Side chains at the interface of a minibinder and 8-oxo-dGTP diphosphatase

The target is 8-oxo-dGTP diphosphatase from Pseudomonadota, an enzyme that breaks down an oxidized nucleotide before it can enter DNA. The site is a largely hydrophobic stretch of beta strands, bordered by loops and helices that carry charged residues.

Target sequence: MTASAPGKRLLLVAAAALVDSDGRVLICQRPEGKQLAGLWEFPGGKVETGETPEACLIRELQEELGIKVSHACLAPFVFASHEYEDFHLLMPVYLVRRWEGQVTAQEHKALAWVKPVKLGDYPMPPADAPLVAWLRDLI

Starting minibinder, 89 residues: SRDGSGRIVEMEIARRKGGRVVPVRLRFSLDSPIEDVFRRIEEAFQKHLDFLLERAVIDSEEQKEIVRRIIEQQKEADFRRVREIYARR

Modelled complex:
Amino acid sequence: MTASAPGKRLLLVAAAALVDSDGRVLICQRPEGKQLAGLWEFPGGKVETGETPEACLIRELQEELGIKVSHACLAPFVFASHEYEDFHLLMPVYLVRRWEGQVTAQEHKALAWVKPVKLGDYPMPPADAPLVAWLRDLI
Amino acid sequence: SRDGSGRIVEMEIARRKGGRVVPVRLRFSLDSPIEDVFRRIEEAFQKHLDFLLERAVIDSEEQKEIVRRIIEQQKEADFRRVREIYARR
């Protein structure tokens, strides 16, 4: 019988920065009744067992936004790596500039297309906040 | 930013510090070989990967490989940014 490891379980989340032709980035407002309700985040979700981050993101973008994104259109950008009390978050973020379908809120309270220089006007979770600086440098 | 001749560049890269990823400013001269900048970036990402593999409880060898690939992808993205900087010098 072996005791559990002293380290923290990895939580793997994939997220997307959708960038439109005007250089705006999509952010999504968390729904009421969830932790951090009302904060704005990049769309995405937990990578399930047996799933790659890319497959996860393709699935989540269809579920959350009603769009189809090909694997080839997921461009690795940055990752967030943050130690929380109960787990260690690793969140690869992909740039997405092409998709099929109309972006619609399927699960989020609201959507906003925001110029990177204006992202600081939106309250975001601590894990997402550092991505703002990197997006401004890129776009 | 620039220093002296106007050929000094700073760029932010992600690397581990304490219990989180923080921006780290990498400062280099455009007169230096691009390979030296690549080596410094690779060392930073290797240290972060080593930290994740040693500290986090990772459920499977498949997830460990996903972690390695995430780190590799970011390293390649930073290499691309450095190439673009050198091309514009």
């Amino acid at each position: 019988m072996t005791a559990s490891a002293p380290g923290k379980r990895l939580l793997l989340v994939a997220a997307a920065a959708l960038v439109d032709s005007d250089g705006r980035v999509l952010i999504c407002q968390r729904p009421e009744g969830k932790q951090l309700a009302g904060l704005w985040e990049f769309p995405g979700g937990k990578v399930e067992t047996g799933e790659t981050p890319e497959a996860c993101l393709i699935r989540e973008l269809q579920e959350e936004l009603g769009i189809k994104v090909s694997h080839a259109c997921l461009a690795p950008f940055v990752f967030a790596s943050h130690e929380y009390e109960d787990f260690h978050l690793l969140m690869p973020v992909y740039l997405v500039r092409r998709w099929e379908g109309q972006v619609t809120a399927q699960e989020h309270k609201a959507l906003a297309w925001v110029k990177p220089v204006k992202l600081g006007d939106y309250p975001m979770p601590p894990a997402d906040a550092p991505l703002v600086a990197w997006l401004r440098d890129l776009i | 930013s620039r220093d002296g001749s106007g050929r000094i560049v700073e760029m932010e890269i992600a690397r581990r510090k304490g219990g989180r990823v923080v921006p780290v400013r990498l400062r280099f001269s455009l007169d230096s070989p691009i390979e030296d900048v690549f080596r410094r970036i690779e060392e930073a990402f290797q240290k972060h990967l080593d930290f994740l593999l040693e500290r986090a409880v990772i459920d499977s060898e498949e997830q460990k490989e996903i972690v390695r690939r995430i780190i590799e992808q970011q390293k390649e993205a930073d290499f691309r940014r450095v190439r673009e900087i050198y091309a514009r010098r």

All structures and binding effects here are model predictions, and experiments might show something different.

At the start, the binder's two helices place F45, H48, I70, I71 and Q74 around target F79, while binder L52, V67 and I70 meet target L90. The loop between these helices runs along target K8 and L10, and the binder's second strand touches target S81. Each design is made from the current lead and compared with it, beginning with the starting sequence.

The first design is A56D+R69L. Binder A56, in the loop, rests on target L10, and R69, in the second helix, forms a salt bridge with target E54. Predicted binding by this variant trails that of the current lead, so neither mutation is kept. Neither new side chain holds a steady contact, and binder V57 loses its backbone hydrogen bonds to target K8 and L10, although binder Q73 gains a hydrogen bond to target Y94. The loosened loop, the missing salt bridge or both could be responsible.

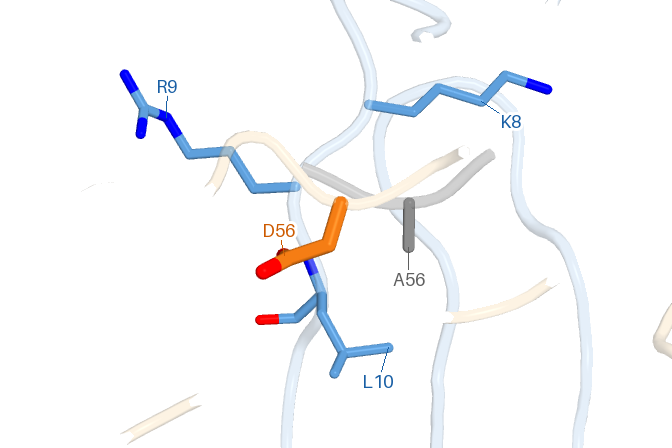
A56D near target K8, R9 and L10, with the old side chain in gray, the new one in orange and target residues in blue. Only one of the repeated predictions is pictured each time, with dashes for its possible hydrogen bonds; the description keeps to bonds found in a majority of the models.

F45L changes a residue of the first helix that lies against target F79. The binder ends up binding far better in the prediction, and this design becomes the current lead. Leucine still touches target F79, which binder V21 now reaches too, and binder P23 settles on target A133 and W134. The smaller hydrophobic side chain probably relieves crowding and lets the second strand lie closer to the target.

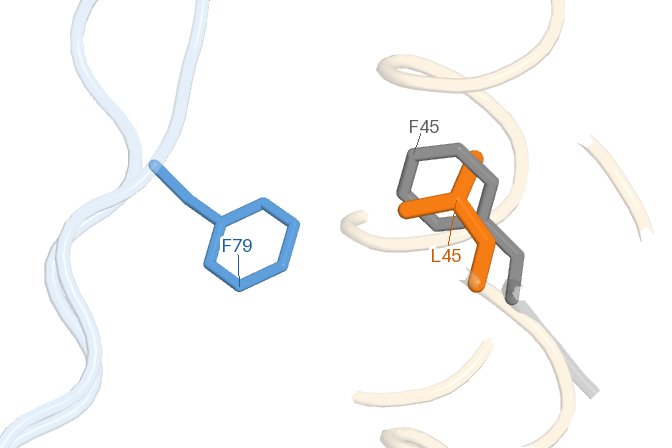
F45L beside target F79.

R20N alters a second-strand residue that leans on target H82. The variant's modelled binding outperforms the current lead, and the mutation is carried forward. Asparagine keeps that contact and adds a hydrogen bond to the backbone of target E83. Binder G19 loses its own backbone bond to that residue, while binder R25 gains a salt bridge with target D137. A short amide seems well suited to the exposed backbone of this target strand.

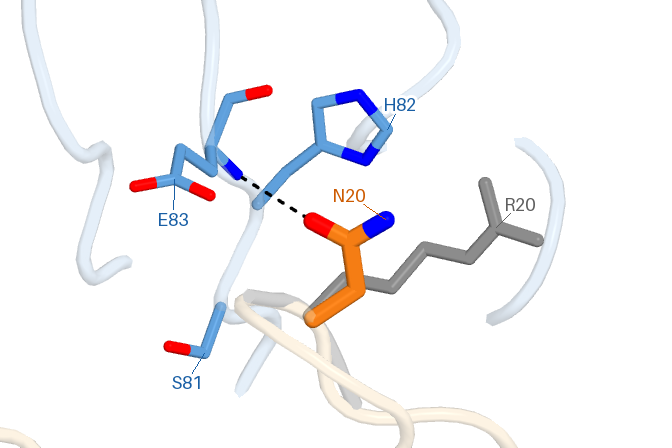
R20N with target S81, H82 and E83.

I66V+Q74Y changes the second helix, where I66 touches target L12 and P53, and Q74 lies against target V78 and F79 while hydrogen bonding to the backbone of target F77 and F79. Upon these mutations, the complex is predicted to form less readily, and the lead stands. Valine retains only target P53. Tyrosine spreads over target P76 through F79, P92 and V93, trading the original hydrogen bonds for one to the backbone of V93. Binder I70 shifts from target F79 and L90 toward P53. The bulky ring may disturb the central packing, though the mutations are not tested separately.

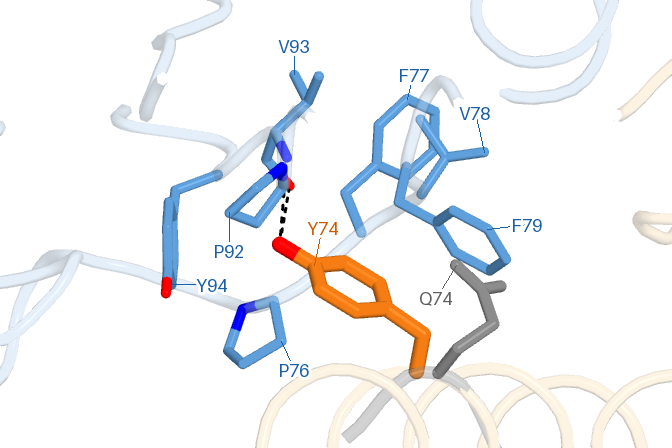
Q74Y among target P76, F77, V78, F79, P92, V93 and Y94.

V67E replaces a second-helix valine that sits against target L90. With this mutation, the binder is expected to bind far less avidly, and valine stays. The variant has no reliably predicted pose, so its contacts cannot be described. A likely cause is the cost of stripping water from a carboxylate and burying it beside a leucine.

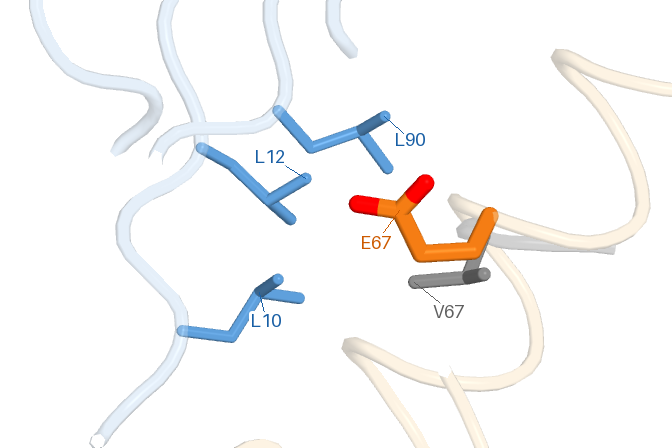
V67E laid onto the earlier design's pose, near target L10, L12 and L90.

D3H affects a loop residue near the binder's N terminus that has no lasting contact with the target. Computed binding resembles that of the current lead, and the mutation is not adopted. Histidine finds no steady partner either, as one would expect outside the interface.

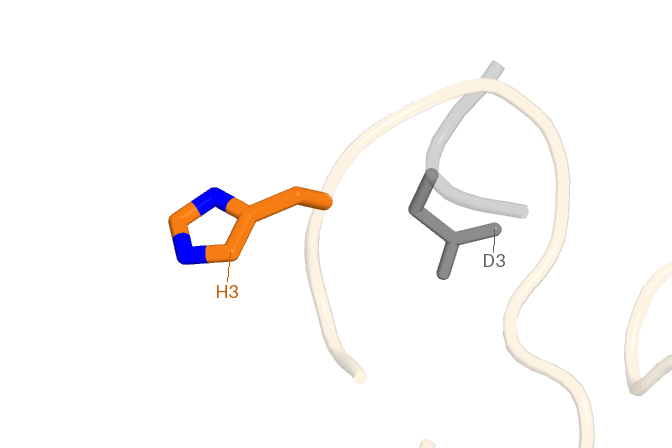
D3H, with the old binder laid onto the new pose and no target residue close enough to draw.

E12R+V21A involves both strands at the interface. Binder E12 lies on target A133 and W134, with a backbone hydrogen bond to the latter and its charge close to target D137. Binder V21 touches target F79 and S81 and pairs with the backbone of S81. The binder ends up with better predicted binding, and both mutations join the lead. Arginine keeps the packing, hydrogen bonds to the backbone of target A133 and takes over the salt bridge to target D137 from binder R25. Alanine keeps the F79 contact and the backbone pairing. Relief of charge repulsion is a plausible reason, but the smaller residue at binder position 21 may also contribute.

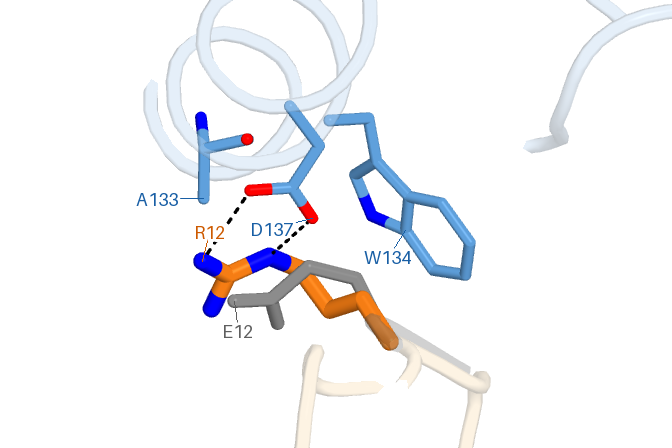
E12R with target A133, W134 and D137.

L52K changes a first-helix leucine nestled against target H88 and L90. The variant's predicted binding underperforms the current lead by a wide margin, so leucine remains. The model cannot place this binder on the target with confidence. Lysine has a long hydrocarbon stem, but its charged tip probably suits this hydrophobic contact poorly.

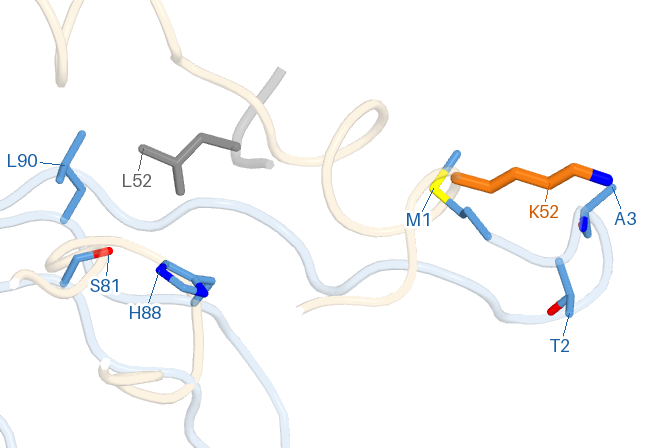
L52K laid onto the earlier design's pose, with target S81, H88, L90 and the N-terminal M1, T2 and A3.

R12P replaces the first-strand arginine that contacts target A133 and W134 and pairs with target D137. Upon this mutation, the modelled complex forms as readily as before, and the lead keeps arginine. Proline lies against target W134, D137 and L138. Binder R25 recovers its salt bridge to target D137 and binder R81 reaches target L138, while binder A14 leaves target W134. Arginine thus appears dispensable here, perhaps because proline also avoids a like charge and another residue supplies the salt bridge.

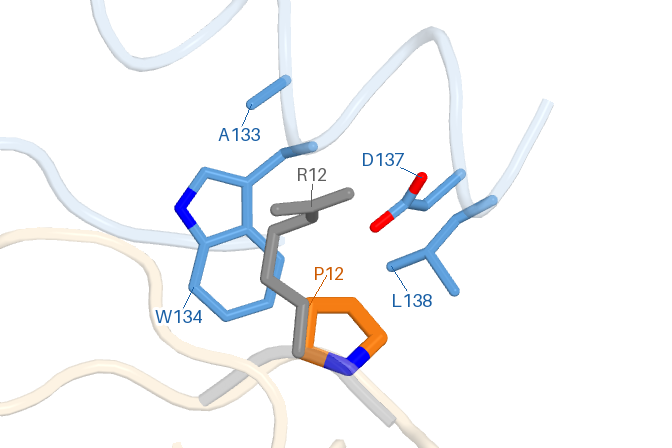
R12P with target A133, W134, D137 and L138.

I13E alters the next residue along the strand, which only grazes target W134. With it, the binder is predicted to bind less avidly, and the mutation is dropped. Glutamate makes no steady contact, and binder R12 loses its hold on target A133 and D137, though binder F51 gains a contact with target H88. The added negative charge may distract the neighboring arginine or unsettle the strand.

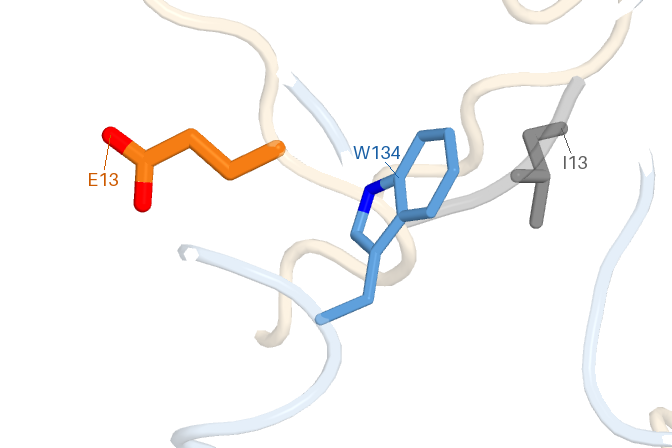
I13E near target W134, with the old binder laid onto the new pose.

A56Y returns to the loop alanine that rests on target L10. Predicted binding by this variant resembles that of the current lead, which is unchanged. Tyrosine touches target K8, L10, E83 and H88 and hydrogen bonds to the last two. Binder L52 also reaches target L10, while binder E62 loses its hydrogen bond to the backbone of target G50. The added contacts bring no clear gain, possibly because the new hydrogen bonds merely replace bonds to water.

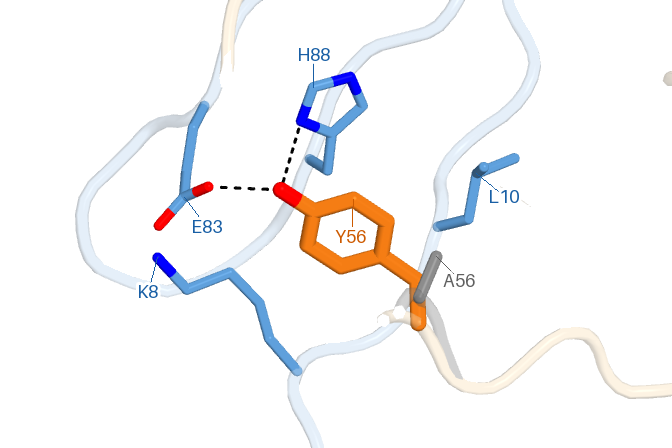
A56Y with target K8, L10, E83 and H88.

I66A shortens the second-helix isoleucine that touches target L12 and P53. The binder ends up binding about as well as before in the model, and the lead retains isoleucine. Alanine only brushes target L12, and binder Q63 loses its contact there too. This packing seems to contribute little, which points toward Q74Y as the likelier problem in I66V+Q74Y.

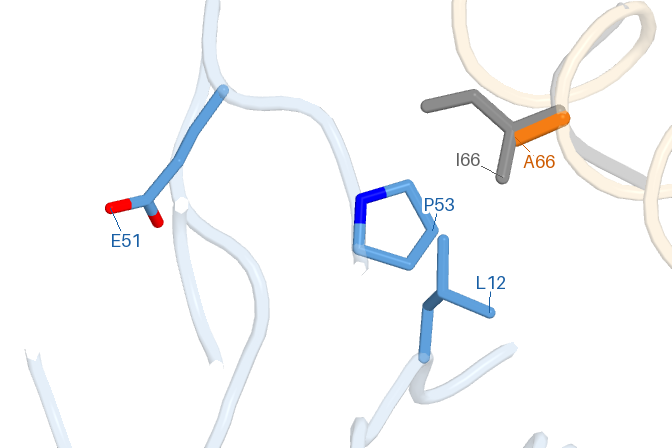
I66A with target L12, E51 and P53.

In A21G+L52Q, the old alanine touches target F79 and pairs with the backbone of target S81, and the old leucine meets target H88 and L90. The variant's computed binding falls far short of the current lead, and neither mutation is kept. Glycine preserves the backbone pairing but loses F79. Glutamine hydrogen bonds to target S81 and H88 but leaves L90, and binder H48 loses its contacts with target S81. A salt bridge from binder R55 to target E83 does not compensate. Taken with L52K, this suggests that binder position 52 needs a hydrophobic side chain, although glycine may add to the loss.

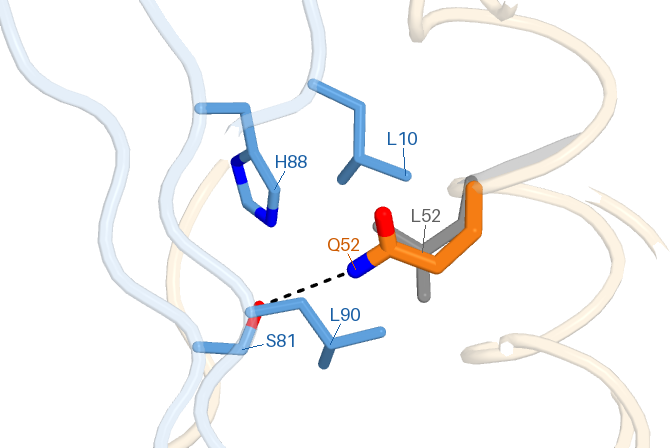
L52Q with target L10, S81, H88 and L90.

R81V changes a second-helix arginine that hydrogen bonds to the backbone of target F77. Upon this mutation, the complex is expected to form about as readily, and the lead stays as it is. Valine has no steady target contact, so the original bond is probably worth little.

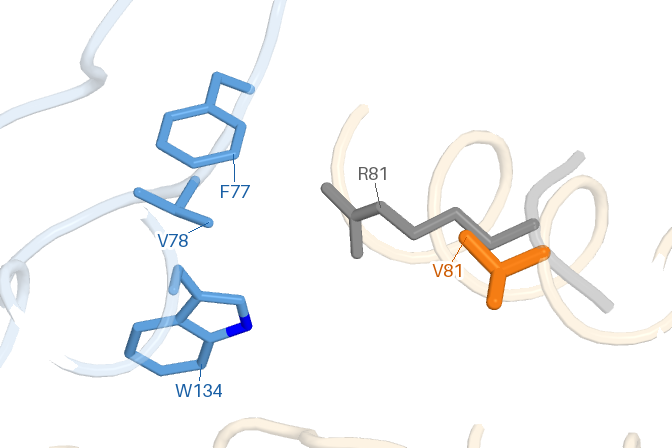
R81V near target F77, V78 and W134.

R55N+V57A covers the end of the first helix and the loop. Binder R55 skims target A5, G7 and K8, while V57 lies against target G7 and K8 and forms backbone hydrogen bonds with target K8 and L10. With this pair, the model suggests the binder may well bind just as before, and neither mutation is adopted. Asparagine remains at the fringe, and alanine gives up the packing but keeps the backbone bonds. The loop's grip here seems to depend mainly on its backbone.

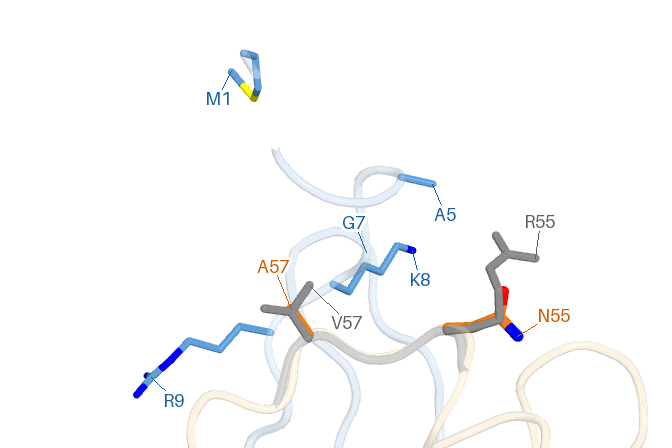
R55N+V57A with target M1, A5, G7, K8 and R9.

I13M revisits the first-strand isoleucine in glancing contact with target W134. Modelled binding resembles that of the current lead, and isoleucine stays. Methionine touches the tryptophan just as lightly. Binder R12 loses its hydrogen bond to target A133 but keeps its salt bridge, and binder A14 loses contact with target W134. The contrast with I13E suggests that nonpolar character matters more here than exact shape.

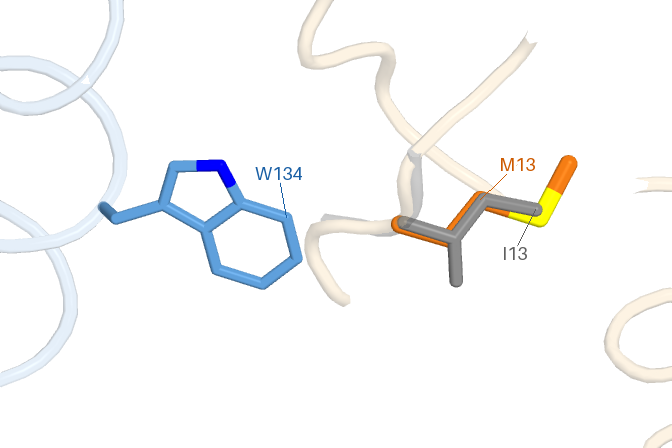
I13M beside target W134.

The best design overall carries E12R+R20N+V21A+F45L. It is predicted to bind far better than the start, and its interface is modelled with confidence.

Its sequence: SRDGSGRIVEMRIARRKGGNAVPVRLRFSLDSPIEDVFRRIEEALQKHLDFLLERAVIDSEEQKEIVRRIIEQQKEADFRRVREIYARR

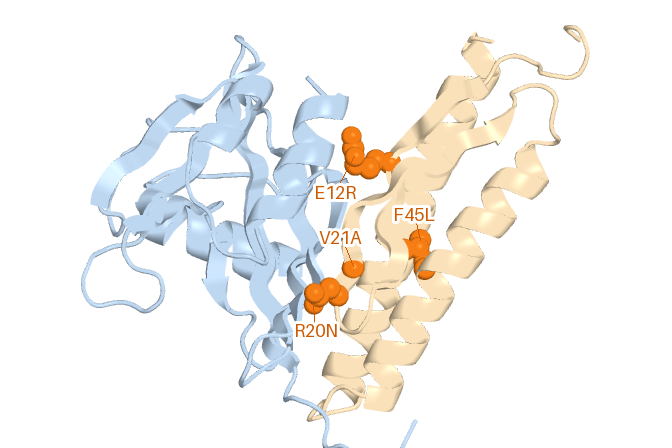
The final complex, with the target in pale blue, the binder in pale orange and the side chains that differ from the start as orange spheres.

For this target, the predictions favor a hydrophobic center, with binder L45, L52, V67, I70 and I71 covering target F79 and L90. Leucine is strongly preferred to phenylalanine at binder position 45, while the roles of I70 and I71 are inferred from contacts alone. Around that center, they favor hydrogen bonds to the target's strands from binder N20, H48 and Q74, and backbone pairing through binder positions 21 and 57. Near target D137, arginine or proline serves at binder position 12, both tested alongside alanine at 21.

Binder positions 3, 55, 57, 66 and 81 tolerate substitution without predicted gain, as does position 56 with tyrosine. The predictions argue most strongly against charge at binder positions 52 and 67, and also against glutamate at 13. Paired mutations add less certain warnings against glutamine at 52, glycine at 21, a bulky ring at 74, aspartate at 56 and loss of the salt bridge between binder R69 and target E54.